Scientist: The target is a NUDIX hydrolase from Pseudomonadota: MTPHLILIHKQSTSGRVRFLRFPHGVVGLAPLPAGTTVREDALPTVCAHPAAALQEVSAHLGIPVTNMASEAEFQAWVDSPDGPRQVMLAAFTTIDPPFDAAAAHDCKFIAMTEARGLPATELALMRKVYEYVLG

The starting nanobody, numbered sequentially along its chain, is: EVQLVESGGGLVQAGGSLRLSCAASGFIDDKVWFDWYRQAPGKQRVVVASILGRNSTDYSNSVKGRFTISRDNAKNTVYLQMNSLKPEDTAVYYCAALDIIKSEGRINEYWGQGTQVTVSS

Modelled complex:
Amino acid sequence: MTPHLILIHKQSTSGRVRFLRFPHGVVGLAPLPAGTTVREDALPTVCAHPAAALQEVSAHLGIPVTNMASEAEFQAWVDSPDGPRQVMLAAFTTIDPPFDAAAAHDCKFIAMTEARGLPATELALMRKVYEYVLG
Amino acid sequence: EVQLVESGGGLVQAGGSLRLSCAASGFIDDKVWFDWYRQAPGKQRVVVASILGRNSTDYSNSVKGRFTISRDNAKNTVYLQMNSLKPEDTAVYYCAALDIIKSEGRINEYWGQGTQVTVSS
Repeated sequence: MTPHLILIHKQSTSGRVRFLRFPHGVVGLAPLPAGTTVREDALPTVCAHPAAALQEVSAHLGIPVTNMASEAEFQAWVDSPDGPRQVMLAAFTTIDPPFDAAAAHDCKFIAMTEARGLPATELALMRKVYEYVLG
Repeated sequence: EVQLVESGGGLVQAGGSLRLSCAASGFIDDKVWFDWYRQAPGKQRVVVASILGRNSTDYSNSVKGRFTISRDNAKNTVYLQMNSLKPEDTAVYYCAALDIIKSEGRINEYWGQGTQVTVSS
């Protein structure tokens, strides 16, 4: 089962937050099922394994896992037709986004002004990430 | 339901400033995503500034450092302060609001009619 993970970069000098966008959207590595809605609450049970998800992203992008860190305090849950799912958050720890690695794997980094056109569920998740990171 | 009306456009010399206003006639809260778009003659509409919540803002590279988006929820109004204007900023500017209906997985989009900004050299 492919884990659900959002990856961001926060530029230290500007504070600009960028999301890694896969061809299908910002929720990686696989898209959420159709009909998925974002919960406003956190479920009390945590069953996600952030280390495995980070290893999969590392392998996909060719980026060392040590250049990423999970945001363990981030809480996001969605309701899919097959049941609830957790969406985890991690951040690249590099000074700049790894633009070349993303481009080599048909991904790109997008900022808030580039997010229009994404699915409603992903925009809602991006909103939760912005609330978490920028407060 | 929500209607958006832009104002504050006009003719200004390069290096000048304008403040655009986007008045909303429906409810507006911190969950609504607001953008300013612009459309130069013969070009596609592009986002130049976005605001989510009170303080989450972003700008296109072409306007960053010169333009500031802000909101006043008491007046149901979003602003675009445009400084150091260049002839390249000449466009119709549109306010847009995106209301994400999480429980239904859908988006309501609202658009204003646009306000012309002309920057002479």

All structures and binding outcomes here are computed rather than measured.

What does D35E, in the nanobody's CDR1, do?

Colleague: It is predicted to diminish binding. Asp35 forms a salt bridge with target Arg116, and the variant has no reliably modelled pose. Glutamate keeps the charge but adds a methylene, so the bridge may depend on reach.

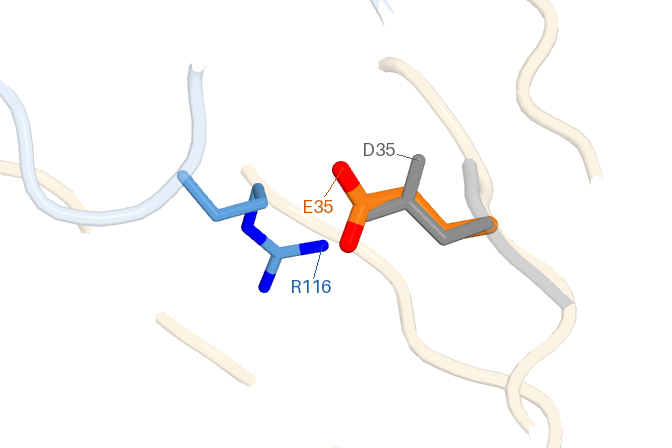
D35E overlaid on the parent's pose, with the old side chain gray, the new one orange and target Arg116 blue. Each close-up shows one of several predicted models, with close polar atoms joined by dashes; the text goes by what most predictions agree on, which may be fewer bonds.

Scientist: And the same exchange in CDR2, D58E?

Colleague: That is predicted to destabilize the complex greatly. Asp58 makes a salt bridge with target Arg16, rests against Met112 and Thr113, and hydrogen-bonds to both their backbones and to the Thr113 side chain. The variant cannot be placed with confidence, but a longer acid probably cannot satisfy all those partners at once.

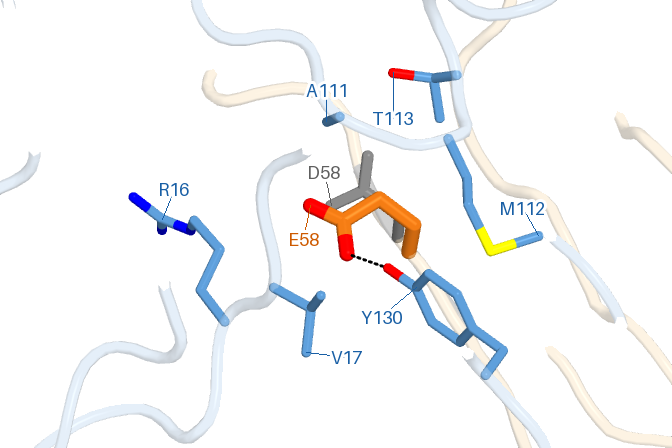
D58E with target Arg16, Met112 and Thr113.

Scientist: How does W33Y in CDR1 fare?

Colleague: It is predicted to bind far worse. Trp33 lies against a hydrophobic patch formed by target Met112, Ala115 and Leu123. Where tyrosine would sit is uncertain, though its smaller, more polar side chain may cover that patch poorly.

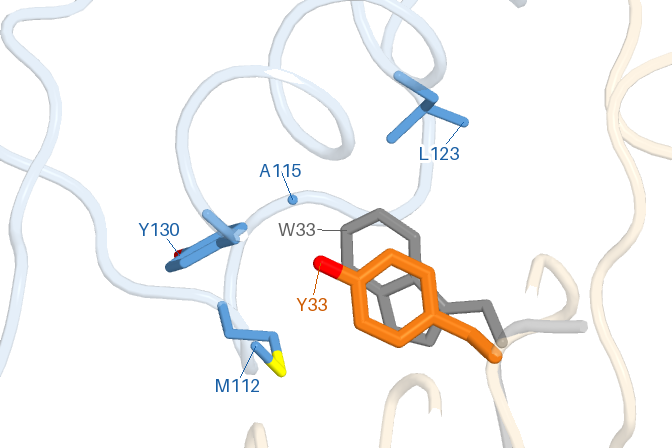
W33Y overlaid on the parent's pose, with target Met112, Ala115, Leu123 and Tyr130.

Scientist: What about D35S?

Colleague: This mutation is predicted to be damaging, and it yields no dependable pose. Neutral serine cannot form the salt bridge to target Arg116. Taken with D35E, this suggests that both charge and length matter here.

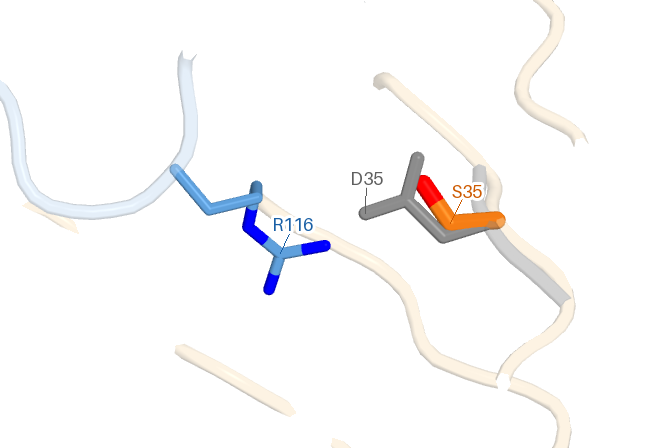
D35S overlaid on the parent's pose, beside target Arg116.

Scientist: What happens with S50L in CDR2?

Colleague: The variant is predicted to bind worse. Ser50 sits against target Met112. Leucine might seem a good partner for methionine, but there may be too little room for it. With the variant's placement unresolved, crowding remains a guess.

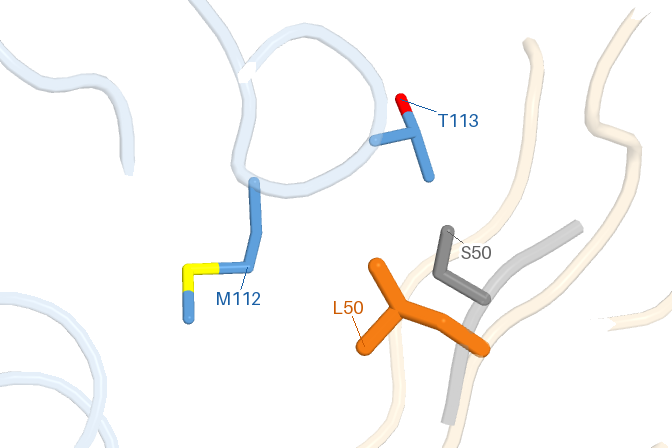
S50L with target Met112 and Thr113.

Scientist: And L98T, in CDR3?

Colleague: It is predicted to be tolerated, with binding about unchanged. Leu98 leans on target Arg116, whereas the shorter threonine hardly reaches it, so that contact appears to contribute little. The parent sequence keeps leucine.

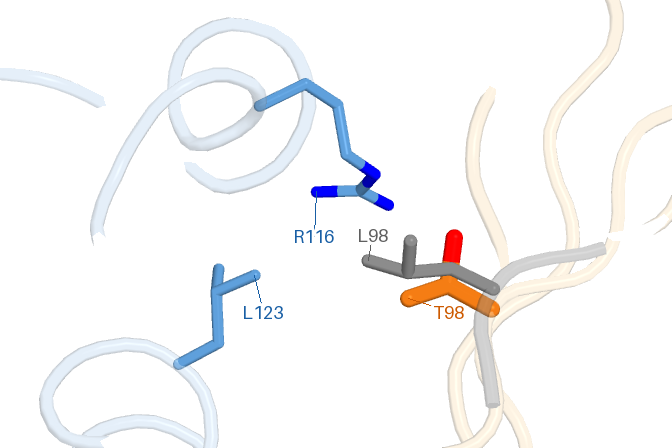
L98T with target Arg116 and Leu123.

Scientist: What does R106Y do in the same loop?

Colleague: It is predicted to diminish binding sharply. Arg106 only grazes target Ala120, and the tyrosine variant has no trustworthy pose, so the contacts don't explain the loss.

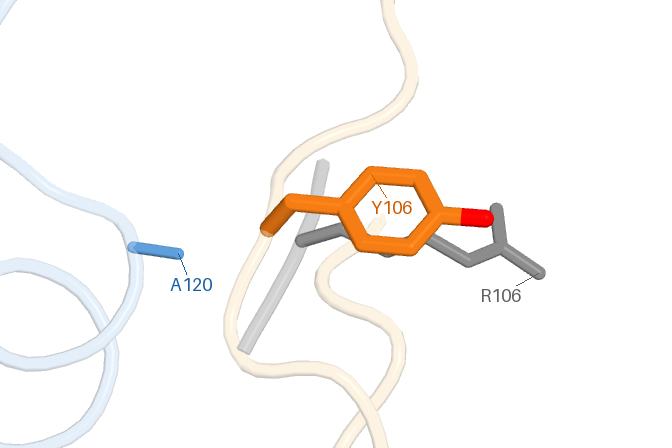
R106Y overlaid on the parent's pose, near target Ala120.

Scientist: Back in CDR1, how about W33V?

Colleague: That is predicted to be very damaging. No clear pose emerges, but valine is probably too short to span target Met112, Ala115 and Leu123 as tryptophan does. Alongside W33Y, it suggests that the broad indole ring matters, beyond simply being hydrophobic or aromatic.

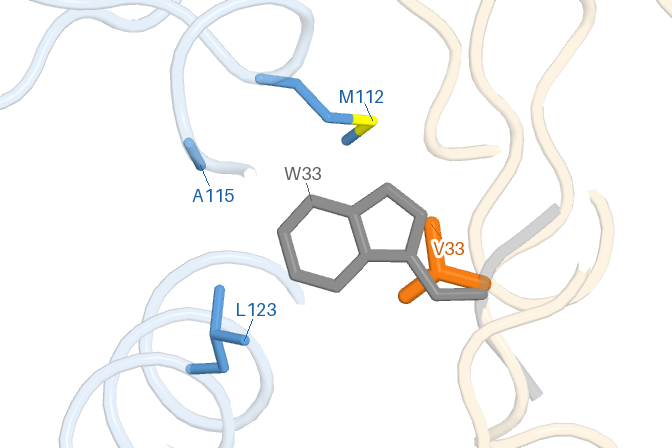
W33V overlaid on the parent's pose, with target Met112, Ala115 and Leu123.

Scientist: What comes of G105A in CDR3?

Colleague: It is predicted to boost binding, and Ala105 enters the parent sequence. Glycine brushes target Thr37 and Ala120, while alanine also brushes Thr36 and Thr121. These contacts are all faint, so the benefit may come partly from alanine restricting the loop's flexibility.

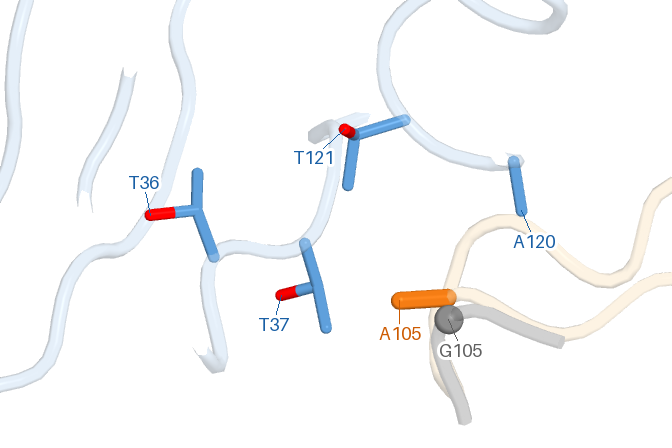
G105A with target Thr36, Thr37, Ala120 and Thr121.

Scientist: On that background, what does D58Y do?

Colleague: The variant is predicted to bind much worse, and its position on the target is uncertain. Tyrosine lacks the charge that pairs with target Arg16, and its ring probably fits badly where aspartate hydrogen-bonds to Met112 and Thr113.

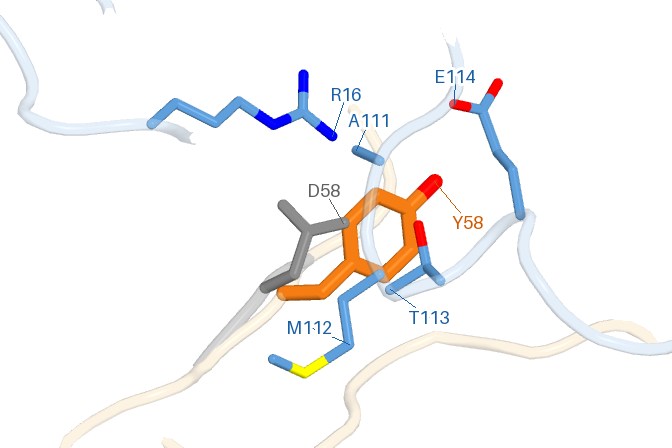
D58Y overlaid on the parent's pose, with target Arg16, Met112 and Thr113.

Scientist: And I100M in CDR3?

Colleague: It is predicted to destabilize the complex severely. Ile100 nestles against Leu123 and Ala124 on a target helix. Methionine is also hydrophobic, but longer and more flexible, so the compact, branched shape may be what counts. There is no reliable pose to confirm that.

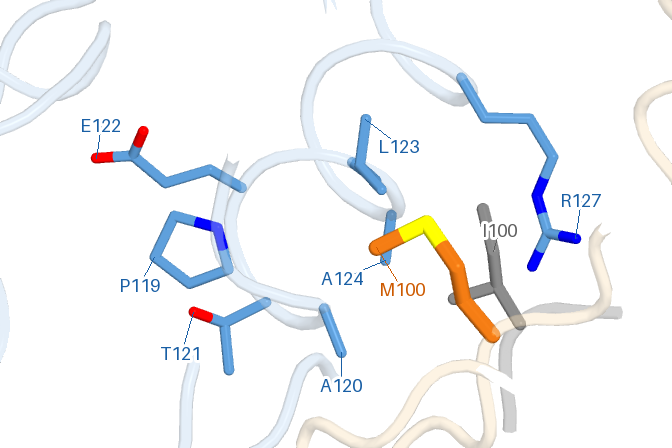
I100M overlaid on the parent's pose, with target Ala120, Leu123, Ala124 and Arg127.

Scientist: How does S56I in CDR2 fare?

Colleague: This mutation is predicted to stabilize the complex, and it joins the parent sequence. Ser56 scarcely reaches target Met112, Tyr130 and Leu134, whereas isoleucine packs against all three. It probably buries hydrophobic surface that the small, polar serine leaves exposed.

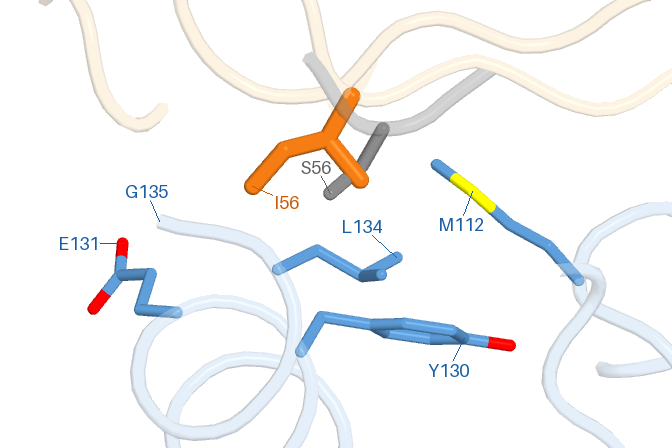
S56I with target Met112, Tyr130 and Leu134.

Scientist: What about K102P in CDR3?

Colleague: It is predicted to be advantageous and is carried forward. Lys102 contacts target Val38 and forms a salt bridge with Glu40, but its positive charge lies near Arg127 and Lys128. Proline gives up the bridge, still rests on Val38 and Glu40, and adds contact with Ala124 and a backbone-to-backbone hydrogen bond with Val38. Reduced repulsion and a better-seated backbone plausibly outweigh the lost bridge.

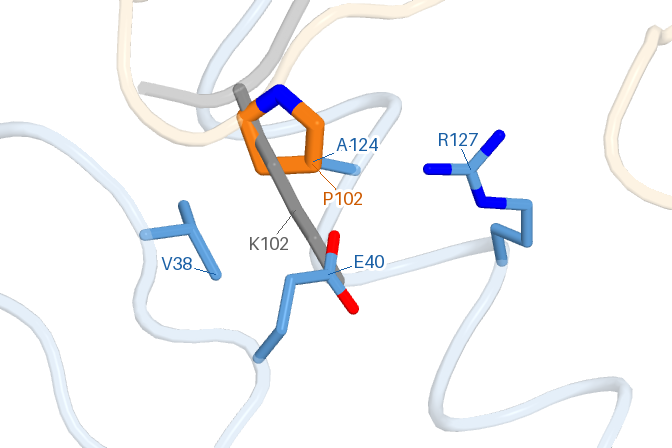
K102P with target Val38, Glu40, Ala124 and Arg127.

Scientist: And changing that position again, with P102Q?

Colleague: The variant is predicted to bind about as well, so proline stays. Glutamine keeps the backbone bond to target Val38 and the packing against Val38 and Glu40. It trades the Ala124 contact for hydrogen bonds to Glu40, Arg127 and the backbone of Arg39. Proline's rigidity therefore seems unnecessary.

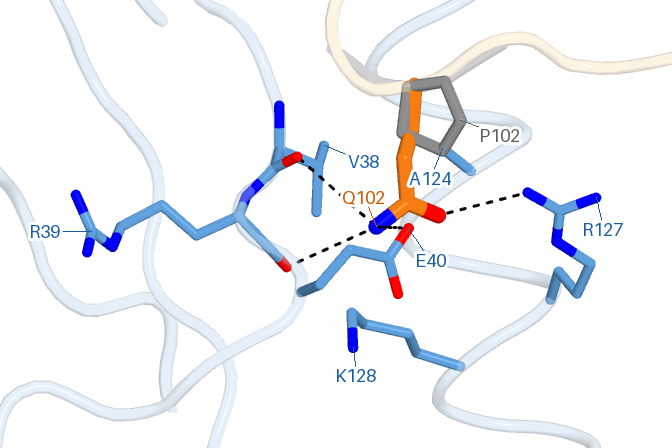
P102Q with target Val38, Arg39, Glu40, Ala124 and Arg127.

Scientist: What does D58A do in CDR2?

Colleague: It is predicted to diminish binding greatly. Alanine still touches target Met112, but aspartate's salt bridge and hydrogen bonds vanish. Binder Tyr59 also loses its backbone hydrogen bond to target Arg16, and binder Leu98 its packing against target Arg116. A new hydrogen bond from binder Ser50 to Arg116 apparently cannot compensate.

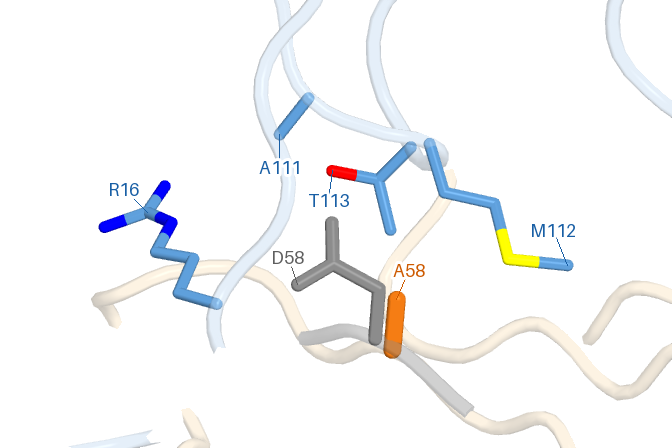
D58A with target Arg16, Ala111, Met112 and Thr113.

Scientist: And D58G?

Colleague: That is predicted to be highly damaging. Glycine keeps no consistent contact with the target. Binder Tyr59 again loses its bond to target Arg16, and binder Trp33 no longer lies against target Arg116. Since larger and smaller replacements all suffer, aspartate's particular polar network is the likely requirement.

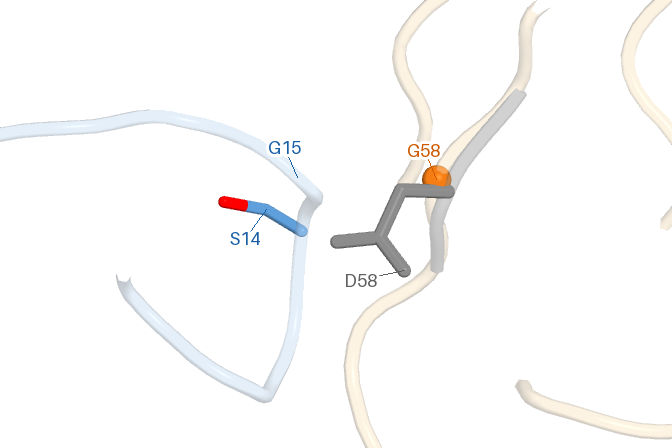
D58G with the parent overlaid on the variant's pose, near target Ser14 and Gly15.

Scientist: How does P102T in CDR3 turn out?

Colleague: It is predicted to be tolerated, with no clear change, and the parent sequence keeps proline. Threonine hydrogen-bonds to target Glu40 but lacks proline's packing and its backbone bond to Val38, while binder Ile100 gains contact with target Arg127. Proline, glutamine and threonine fare alike through different contacts, so removing lysine's charge may be their shared advantage.

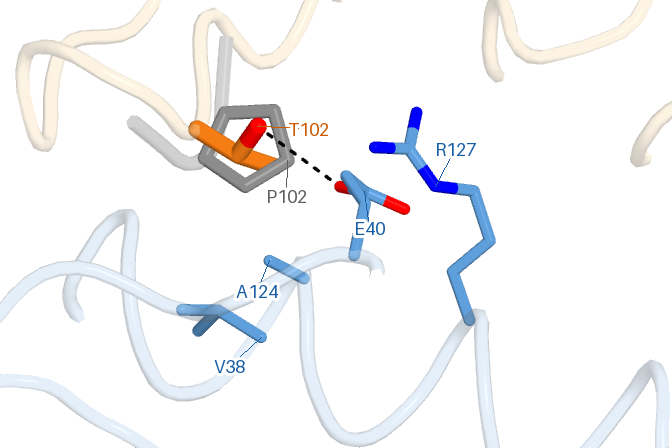
P102T with target Val38, Glu40, Ala124 and Arg127.

Scientist: Which design is best overall?

Colleague: The one carrying G105A+S56I+K102P, which is predicted to bind far better than the start and has a confidently modelled interface: EVQLVESGGGLVQAGGSLRLSCAASGFIDDKVWFDWYRQAPGKQRVVVASILGRNITDYSNSVKGRFTISRDNAKNTVYLQMNSLKPEDTAVYYCAALDIIPSEARINEYWGQGTQVTVSS

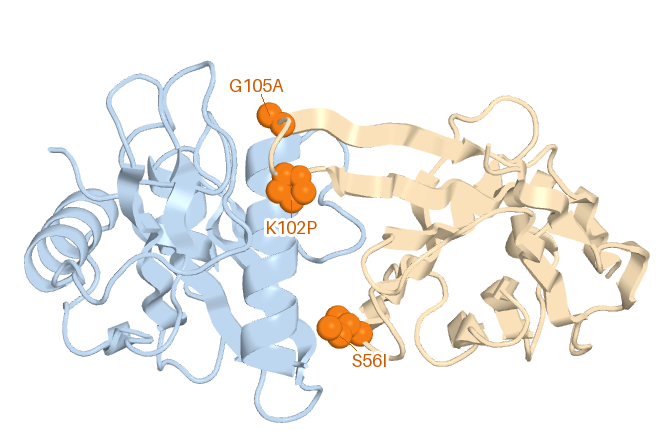
The whole final complex, with the target pale blue, the binder pale orange and the side chains that differ from the start as orange spheres.

Scientist: So what does this target want from a binder?

Colleague: The predictions favor short acids at two binder positions: Asp58 for target Arg16, Met112 and Thr113, and Asp35 for target Arg116. Even glutamate substitutes poorly at either.

They also favor hydrophobic side chains of particular shapes. The binder's broad Trp33 covers target Met112, Ala115 and Leu123, its branched Ile100 meets Leu123 and Ala124, and its Ile56 lies against Met112, Tyr130 and Leu134. Binder Lys31, Val47, Leu52 and Ile107 also make contact, but no variant tests them.

In CDR3, the predictions prefer an uncharged residue at 102 and alanine over glycine at 105, while 98 accepts leucine or threonine. They argue against putting positive charge near target Arg127 and Lys128. On the binder, they also disfavor shrinking Trp33, enlarging Ser50 to leucine, exchanging Ile100 for methionine, and replacing Arg106 with tyrosine, however marginal that residue's contact looks.